The target is a bacterial DUF4258 domain-containing protein.

Target sequence: MENVKYELSQHALIRLQERKVESAWLEQVITQPEKTEPDPDDPALEHRLAAIAERGYRVLRVVCDPRATPLKIITVHFDRSVKGKL

Starting minibinder sequence: MSERERRREIRRLEREFRRLMAEVYRAARAGDWERAHEISREMDRIDDRIDELGGYPDDQELIALERRIYGQ

In silico complex, binder last:
């Protein structure tokens, strides 16, 4: 994977640390999402999703602002409700 | 706890998690980082509780299927 440019909000940075989300997993999701969908309340924001093999294929959901340069990561979390449904 | 009670509790926790997902996105969009973090920690507690209860009934089957599909 080439150098991936993105900016983490302070909240997203803390979330990665607390849930031990590796930067490689985040970078996988933002560059090779298995599913991308607009935020239901703000369609300019995107949710990017991919299963993380190292976490038992739990799906990491990344909420981001693709209009920002570099891409702005708003928040991240694992979403059990979509596991196995991408 | 009976199997029926376990499944019912997991469904209740899933509904609460989904509700909190909408709230965390709203807080994060508003730049209310303290609120977003508070909500995220509650979501973490719910996810951990589901794990304590043994997860969704089909988790192991879904994990095995995903490995066959995504086995890269």
């Amino acid at each position: 994977m080439e150098n991936v440019k993105y900016e983490l909000s302070q909240h997203a940075l803390i979330r990665l640390q607390e849930r031990k989300v590796e930067s490689a997993w985040l970078e996988q999701v933002i560059t090779q999402p298995e599913k991308t969908e607009p935020d239901p309340d703000d369609p300019a924001l995107e949710h990017r999703l991919a299963a993380i093999a190292e976490r038992g294929y739990r799906v990491l959901r990344v909420v981001c602002d693709p209009r920002a340069t570099p891409l702005k990561i708003i928040t991240v979390h694992f979403d059990r409700s979509v596991k196995g449904k991408l | 706890m009976s199997e029926r009670e376990r499944r019912r509790e997991i469904r209740r926790l899933e509904r609460e998690f989904r509700r909190l997902m909408a709230e965390v996105y709203r807080a994060a969009r508003a730049g209310d980082w303290e609120r977003a973090h508070e909500i995220s920690r509650e979501m973490d507690r719910i996810d951990d509780r589901i794990d304590e209860l043994g997860g969704y009934p089909d988790d192991q089957e879904l994990i095995a299927l995903e490995r066959r599909i995504y086995g890269q």

All structures and binding outcomes here are computational predictions, not experimental measurements.

What does D47L do to the starting design, where D47 in the binder's second helix forms salt bridges with target R19 and R80? The variant scores far below the start, which remains the incumbent. The model cannot place it reliably on the target. Leucine cannot pair with arginine, so the likely cause is the loss of a negative charge between positive side chains.

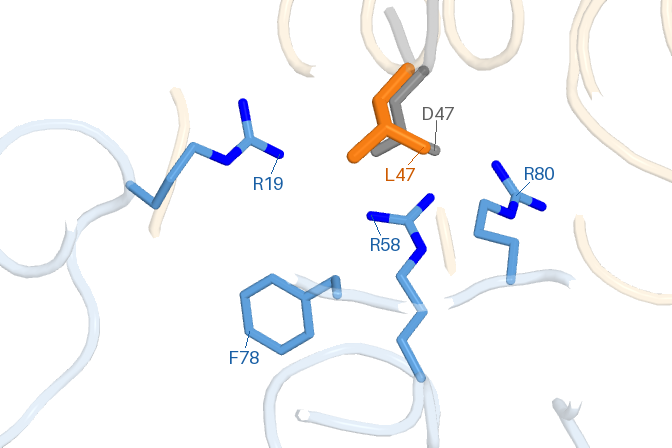
D47L beside target R19, R58 and R80, with the old side chain gray, the new one orange and target residues blue. These views use one predicted model apiece and draw its polar contacts as dashes; the discussion ignores those that don't recur across predictions.

How does Y25W fare, given that Y25 in the binder's first helix lies against target H47, V63 and T75 and hydrogen-bonds to H77? It scores above the start and becomes the incumbent. Tryptophan keeps the H47 contact and the H77 hydrogen bond, and trades V63 and T75 for P40 and R61. Its broader ring probably covers this surface better while still offering a hydrogen-bond donor. Binder F17 and Y56 also gain interactions with target R80.

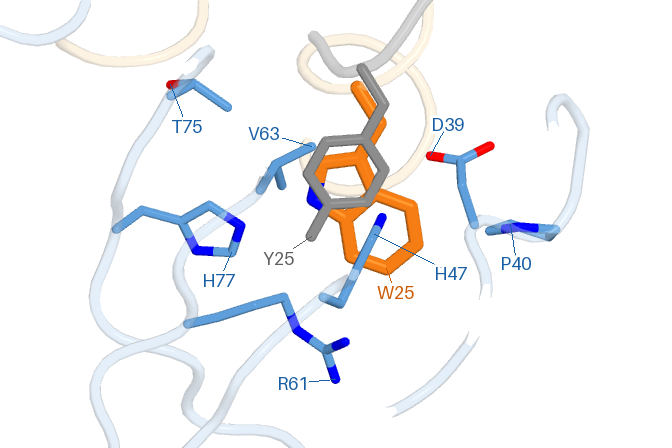
Y25W among target P40, H47, R61, V63, T75 and H77.

What comes of A36L+D44E in the second helix, where A36 rests against target H11 and D44 forms salt bridges with target R15 and R19? By the model, this variant is far less likely to bind, and it is dropped. No dependable complex emerges. Both substitutions lengthen a side chain facing the target, so crowding is plausible even with the charge preserved, but this trial cannot separate them.

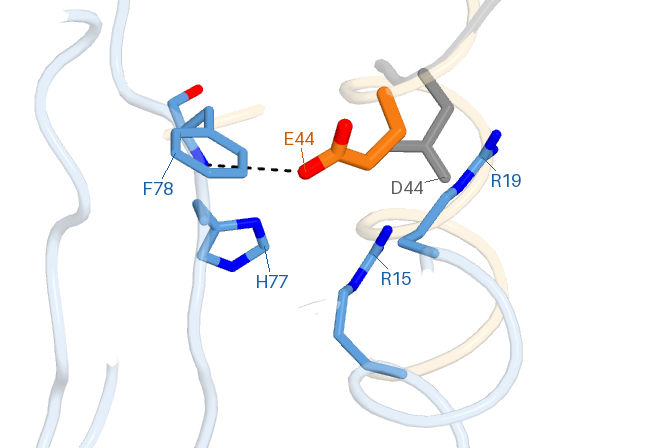
D44E near target R15, R19, H77 and F78.

And S40A+Y56D, when S40 in the second helix meets target R15, and Y56 in a binder loop touches target R58 and hydrogen-bonds to R80? The pair scores above the incumbent and replaces it. A40 keeps the R15 contact, while D56 has no lasting partner. Binder R26 gains a salt bridge to target D41, and binder W33 leaves target I74. Alanine favors helices, and aspartate adds negative charge toward a basic region, so either could be helping.

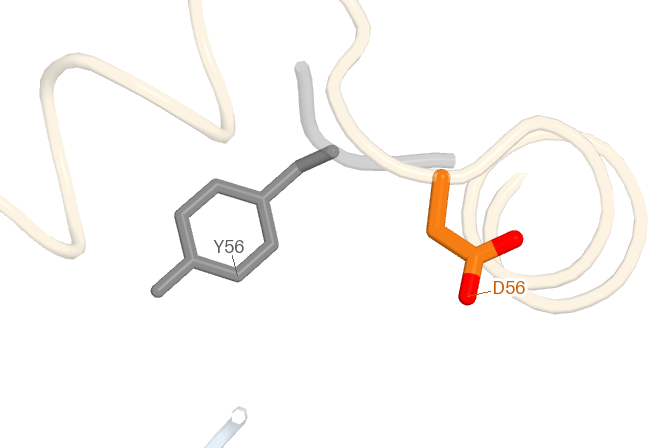
Y56D, with the old binder laid onto the new pose and no target residue near enough to draw.

What happens with F17Y+D48N, where F17 in the first helix leans on target R80 and D48 in the second pairs with target R19? The result scores far below the incumbent and is discarded. Y17 stays against R80 and adds a hydrogen bond to the backbone of target F78, but N48 loses R19. The missing salt bridge is a reasonable suspect, although the added hydroxyl could also carry a cost.

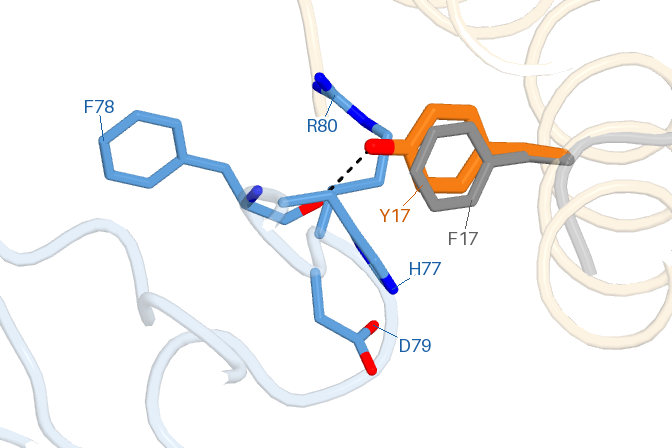
F17Y beside target H77, F78, D79 and R80.

What is the effect of L62I in the binder's third helix, where leucine only grazes target K83? The variant scores about level with the incumbent, which stays. I62 makes no persistent contact with the target. A swap between similar hydrophobic residues at the fringe probably leaves the interface much as it was.

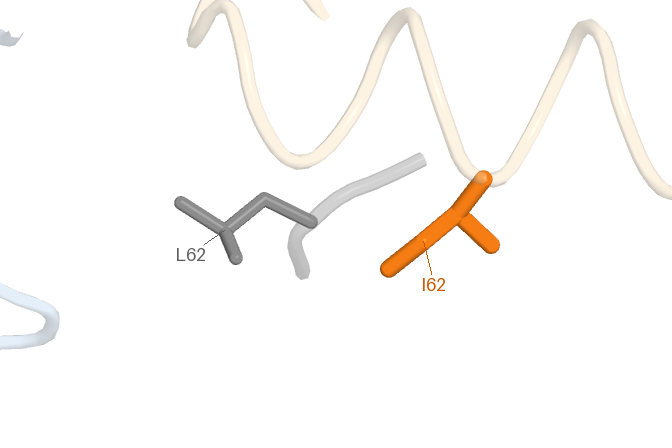
L62I, with the old binder overlaid on the new pose and no target residue close enough to show.

Where does M21E+A40L lead, given that M21 in the first helix lies against target H77 and D79, and binder A40 against target R15? The model rates the pair far less likely to bind, so neither is kept. It finds no convincing arrangement for the complex. Glutamate may be repelled by D79, and leucine may be too large for a site that accepts serine and alanine. Either could account for the drop.

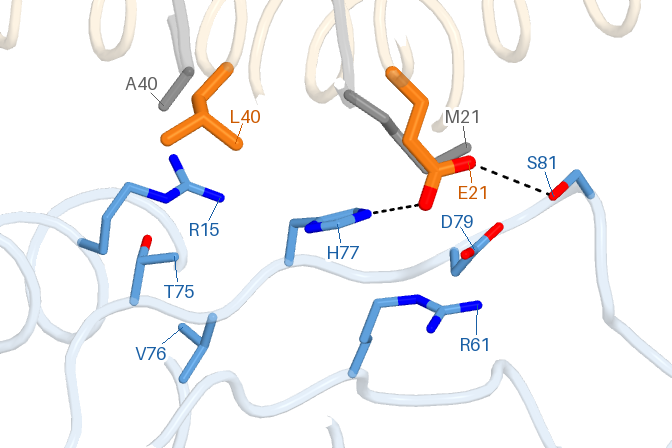
M21E+A40L with target R15, R61, H77, D79 and S81.

What about V24L+H37N, where V24 in the first helix just brushes target H11 and H77, while H37 in the second touches target I14 and hydrogen-bonds to E18? This design is more likely to bind, by the model, and takes over as the incumbent. L24 now sits against H77, and N37 keeps I14 while hydrogen-bonding to H11 instead of E18. Binder W33 gains target Q10, and binder R26 loses its salt bridge to target D41. Leucine's extra reach and asparagine's compact amide may each improve the fit, but their shares are unknown.

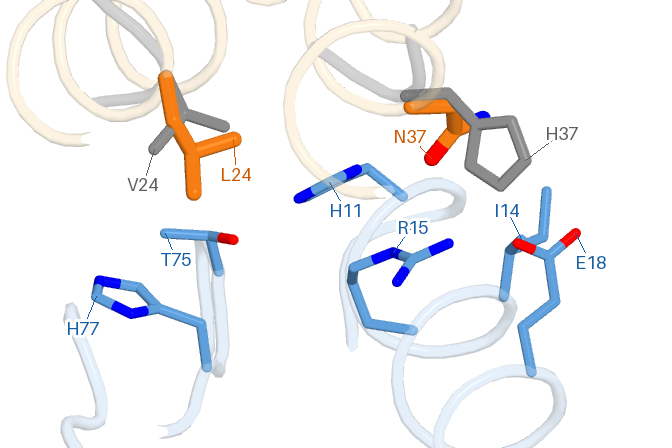
V24L+H37N among target H11, I14, E18 and H77.

How does the design respond to W33D, when W33 in the second helix covers target S9, Q10 and H11? It scores much the same, and the incumbent stands. D33 retains only H11. The large ring apparently adds little, perhaps because it lies at an exposed edge of the interface.

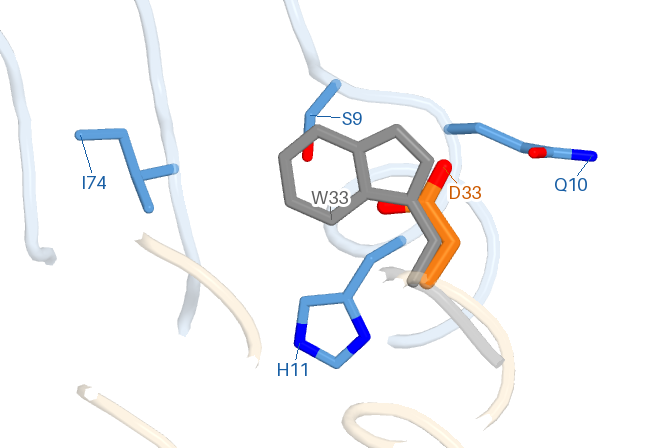
W33D next to target S9, Q10, H11 and I74.

What follows from A22R+I50L, where A22 in the first helix has no regular target partner and I50 in the second touches target R80? The model sees no real difference, and the pair is not adopted. R22 reaches target P40 and forms a salt bridge with D41, while L50 stays on R80. Binder D56 comes against target K83, and binder D47 sits less snugly on R80. An exposed salt bridge may barely repay the water it displaces, or gains and losses may cancel.

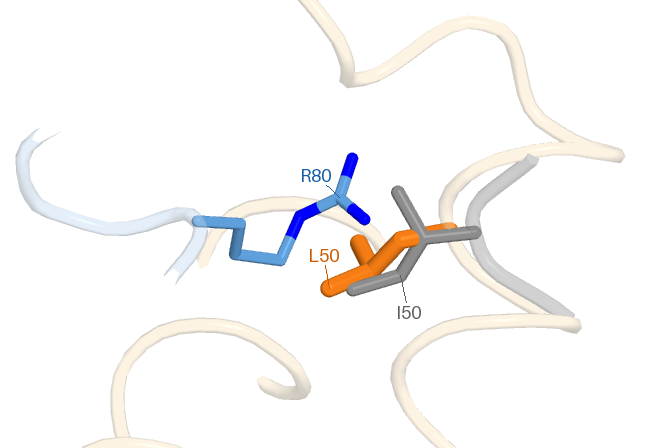
I50L beside target R80.

How does W33D+L62Q compare, with binder W33 lying across target S9, Q10 and H11, and binder L62 clear of the target? It scores on a par with the incumbent, which is retained. D33 again keeps just H11, and Q62 finds no partner. Since W33D alone made little difference, position 62 seems to accept a polar side chain as well as a hydrophobic one.

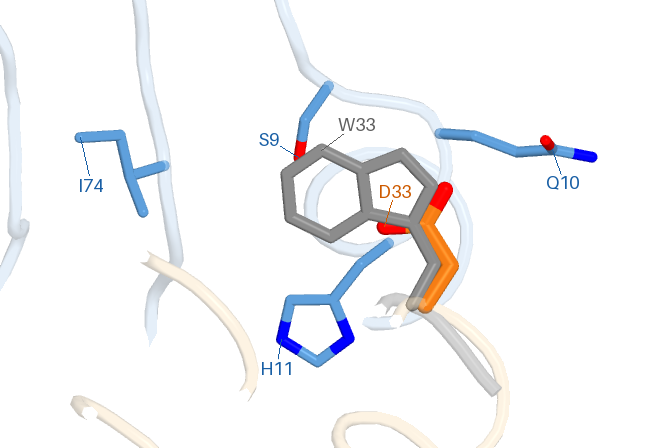
W33D with target S9, Q10, H11 and I74.

What does M21R bring, where the binder's methionine touches target H77 and D79? By the model, binding is about as likely as before, so methionine stays. R21 preserves both contacts and adds a salt bridge to D79 and a hydrogen bond to target S81, but it also approaches target R61. Repulsion there may offset the new bonds. This tolerance fits the idea that glutamate had the unsuitable charge, without proving it.

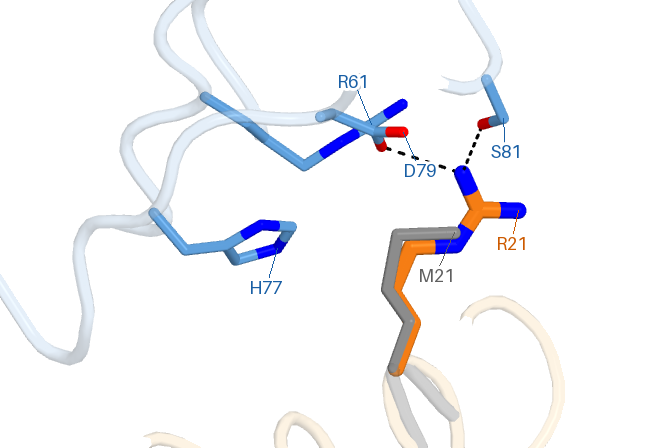
M21R among target R61, H77, D79 and S81.

What results from F17G+R29V in the first helix, where F17 meets target D79 and R80, and R29 touches target L45 and forms salt bridges with D39 and D41? The variant scores roughly even with the incumbent and is set aside. G17 loses contact, and V29 keeps only L45. Elsewhere, binder D56 pairs with target R58, binder D47 loses its bridge to target R19, and binder D44 nears the like charge of target E18. The contacts do not readily explain the unchanged outcome, but neither original side chain seems essential.

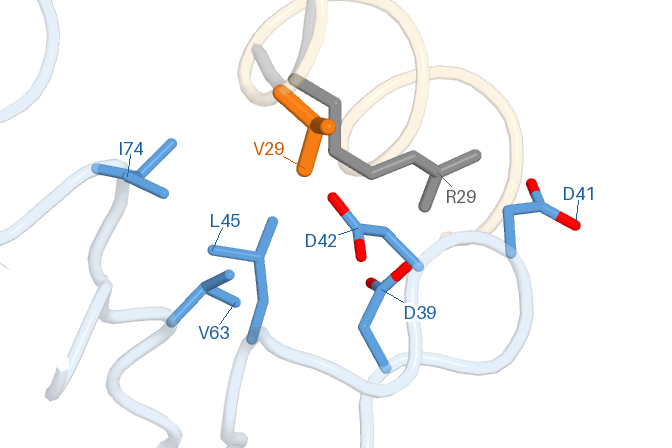
R29V near target D39, D41, D42 and L45.

And F17R+M43Y, given that binder F17 lies on target D79 and R80, and M43 in the second helix on target H77? This pair scores below the incumbent and is not carried forward. Y43 hydrogen-bonds to H77 and the backbone of target F78, and binder W25 settles against H77. However, R17 sits near the positive R80, which binder I50 no longer touches. Since glycine was tolerated at 17, charge repulsion is a likelier explanation than the lost ring, though the bulk of Y43 may also matter.

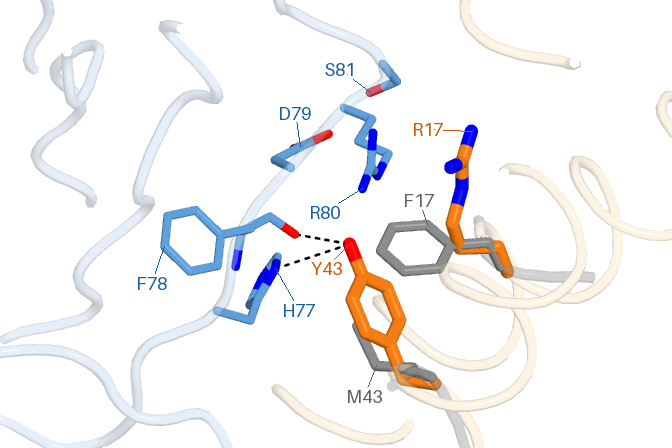
F17R+M43Y beside target H77, F78, D79 and R80.

What does A36V do, where the binder's alanine rests against target H11? It scores far below the incumbent, so alanine remains. The model cannot settle on a bound position. Even valine probably overfills this close contact, and its branching suits a helix less well. Crowding at 36 would also be enough to explain the result of A36L+D44E.

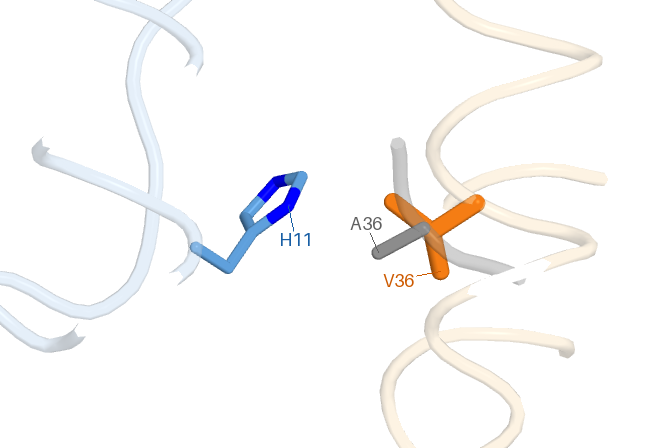
A36V next to target H11.

How does R15Y turn out, when the binder's own R15, in the first helix, has no stable contact with the target? The predicted chance of binding hardly moves, and the incumbent holds. Y15 also stays clear, which suggests that this position lies outside the interface.

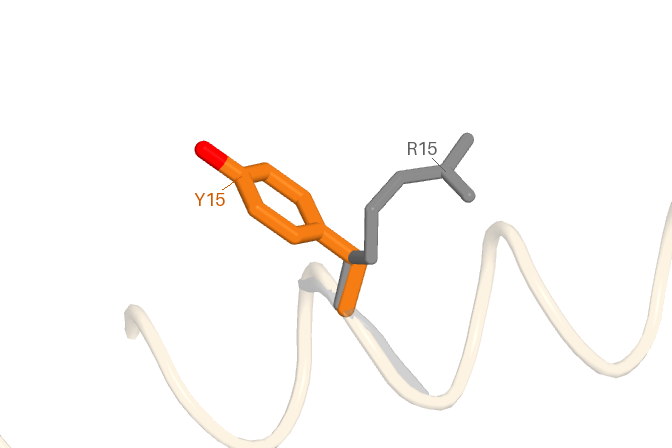
R15Y in the binder, with no target residue near enough to draw.

What becomes of D51N+G55E, where D51 in the second helix forms salt bridges with target R58 and R80, and G55 in the binder's loop has no steady partner? The pair scores about the same as the incumbent and is left out. N51 hydrogen-bonds to R80, E55 skims it, and binder D47 lies less closely against it. Glutamate may replace the lost negative charge nearby, or the hydrogen bond may be sufficient.

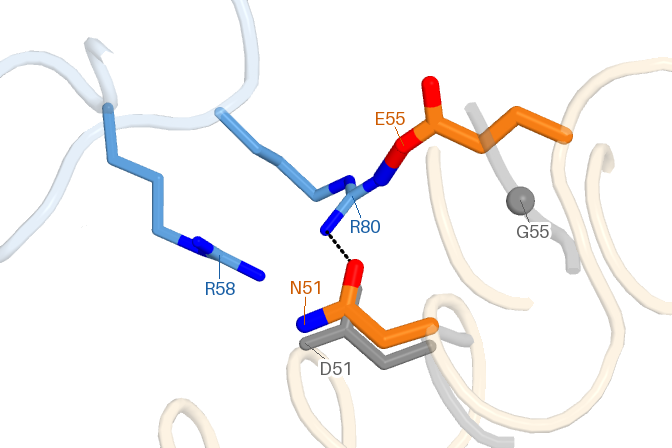
D51N+G55E near target R58 and R80.

What does R18L+L62Q change, where R18 in the binder's first helix only brushes target S81 and binder L62 stands clear? By the model, it is about as likely to bind, and the incumbent is kept. L18 still grazes S81, and Q62 remains without a partner. Both positions are probably too peripheral to matter much.

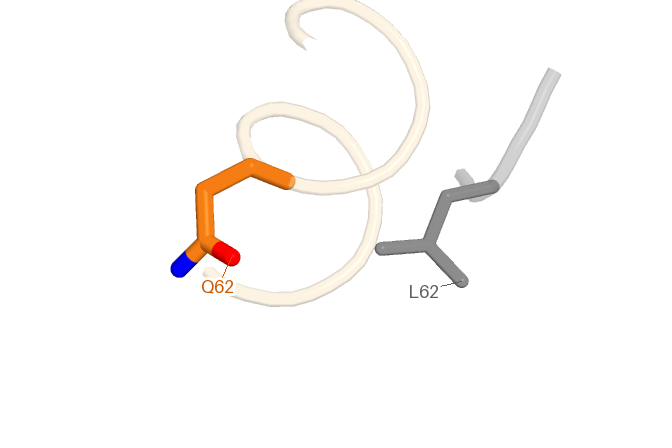
L62Q, with the old binder laid onto the new pose and no target residue close enough to show.

The best design overall is the one from trial 8. It carries V24L+Y25W+H37N+S40A+Y56D and scores far above the start, with a confidently predicted interface.

Final sequence: MSERERRREIRRLEREFRRLMAELWRAARAGDWERANEIAREMDRIDDRIDELGGDPDDQELIALERRIYGQ

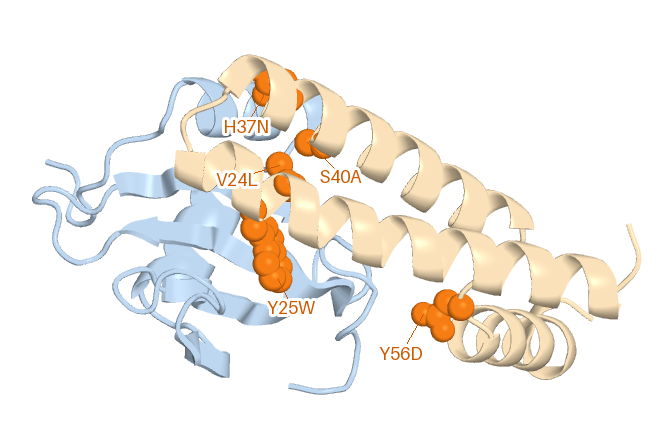
The final complex, with the target pale blue, the binder pale orange and the side chains that differ from the start as orange spheres.

The predictions favor an acidic face on the binder's second helix, with D44, D47, D48 and D51 meeting target R15, R19, R58 and R80. The evidence is clearest for aspartate at 47, while 51 can lose its charge when an acid is added nearby. Binder D56 and D59 extend this face to target K83 in the final model.

They also favor tryptophan at binder position 25, against target P40, H47 and R61, with binder M21, L24 and M43 gathered around target H77. Alanine suits 36, facing target H11, and probably 40, facing target R15. Asparagine at 37 offers H11 a hydrogen bond, though its benefit, like those of L24, A40 and D56, was seen only in a pair.

By the model, the main things to avoid are enlarging position 36 and making 47 hydrophobic. Bulk at 40, an uncharged 48, an acid at 21 and a positive charge at 17 are also suspect, on evidence from paired substitutions. Binder positions 15, 18, 22, 29, 33 and 62 tolerate the changes tried, and extra contacts alone do not reliably improve predicted binding.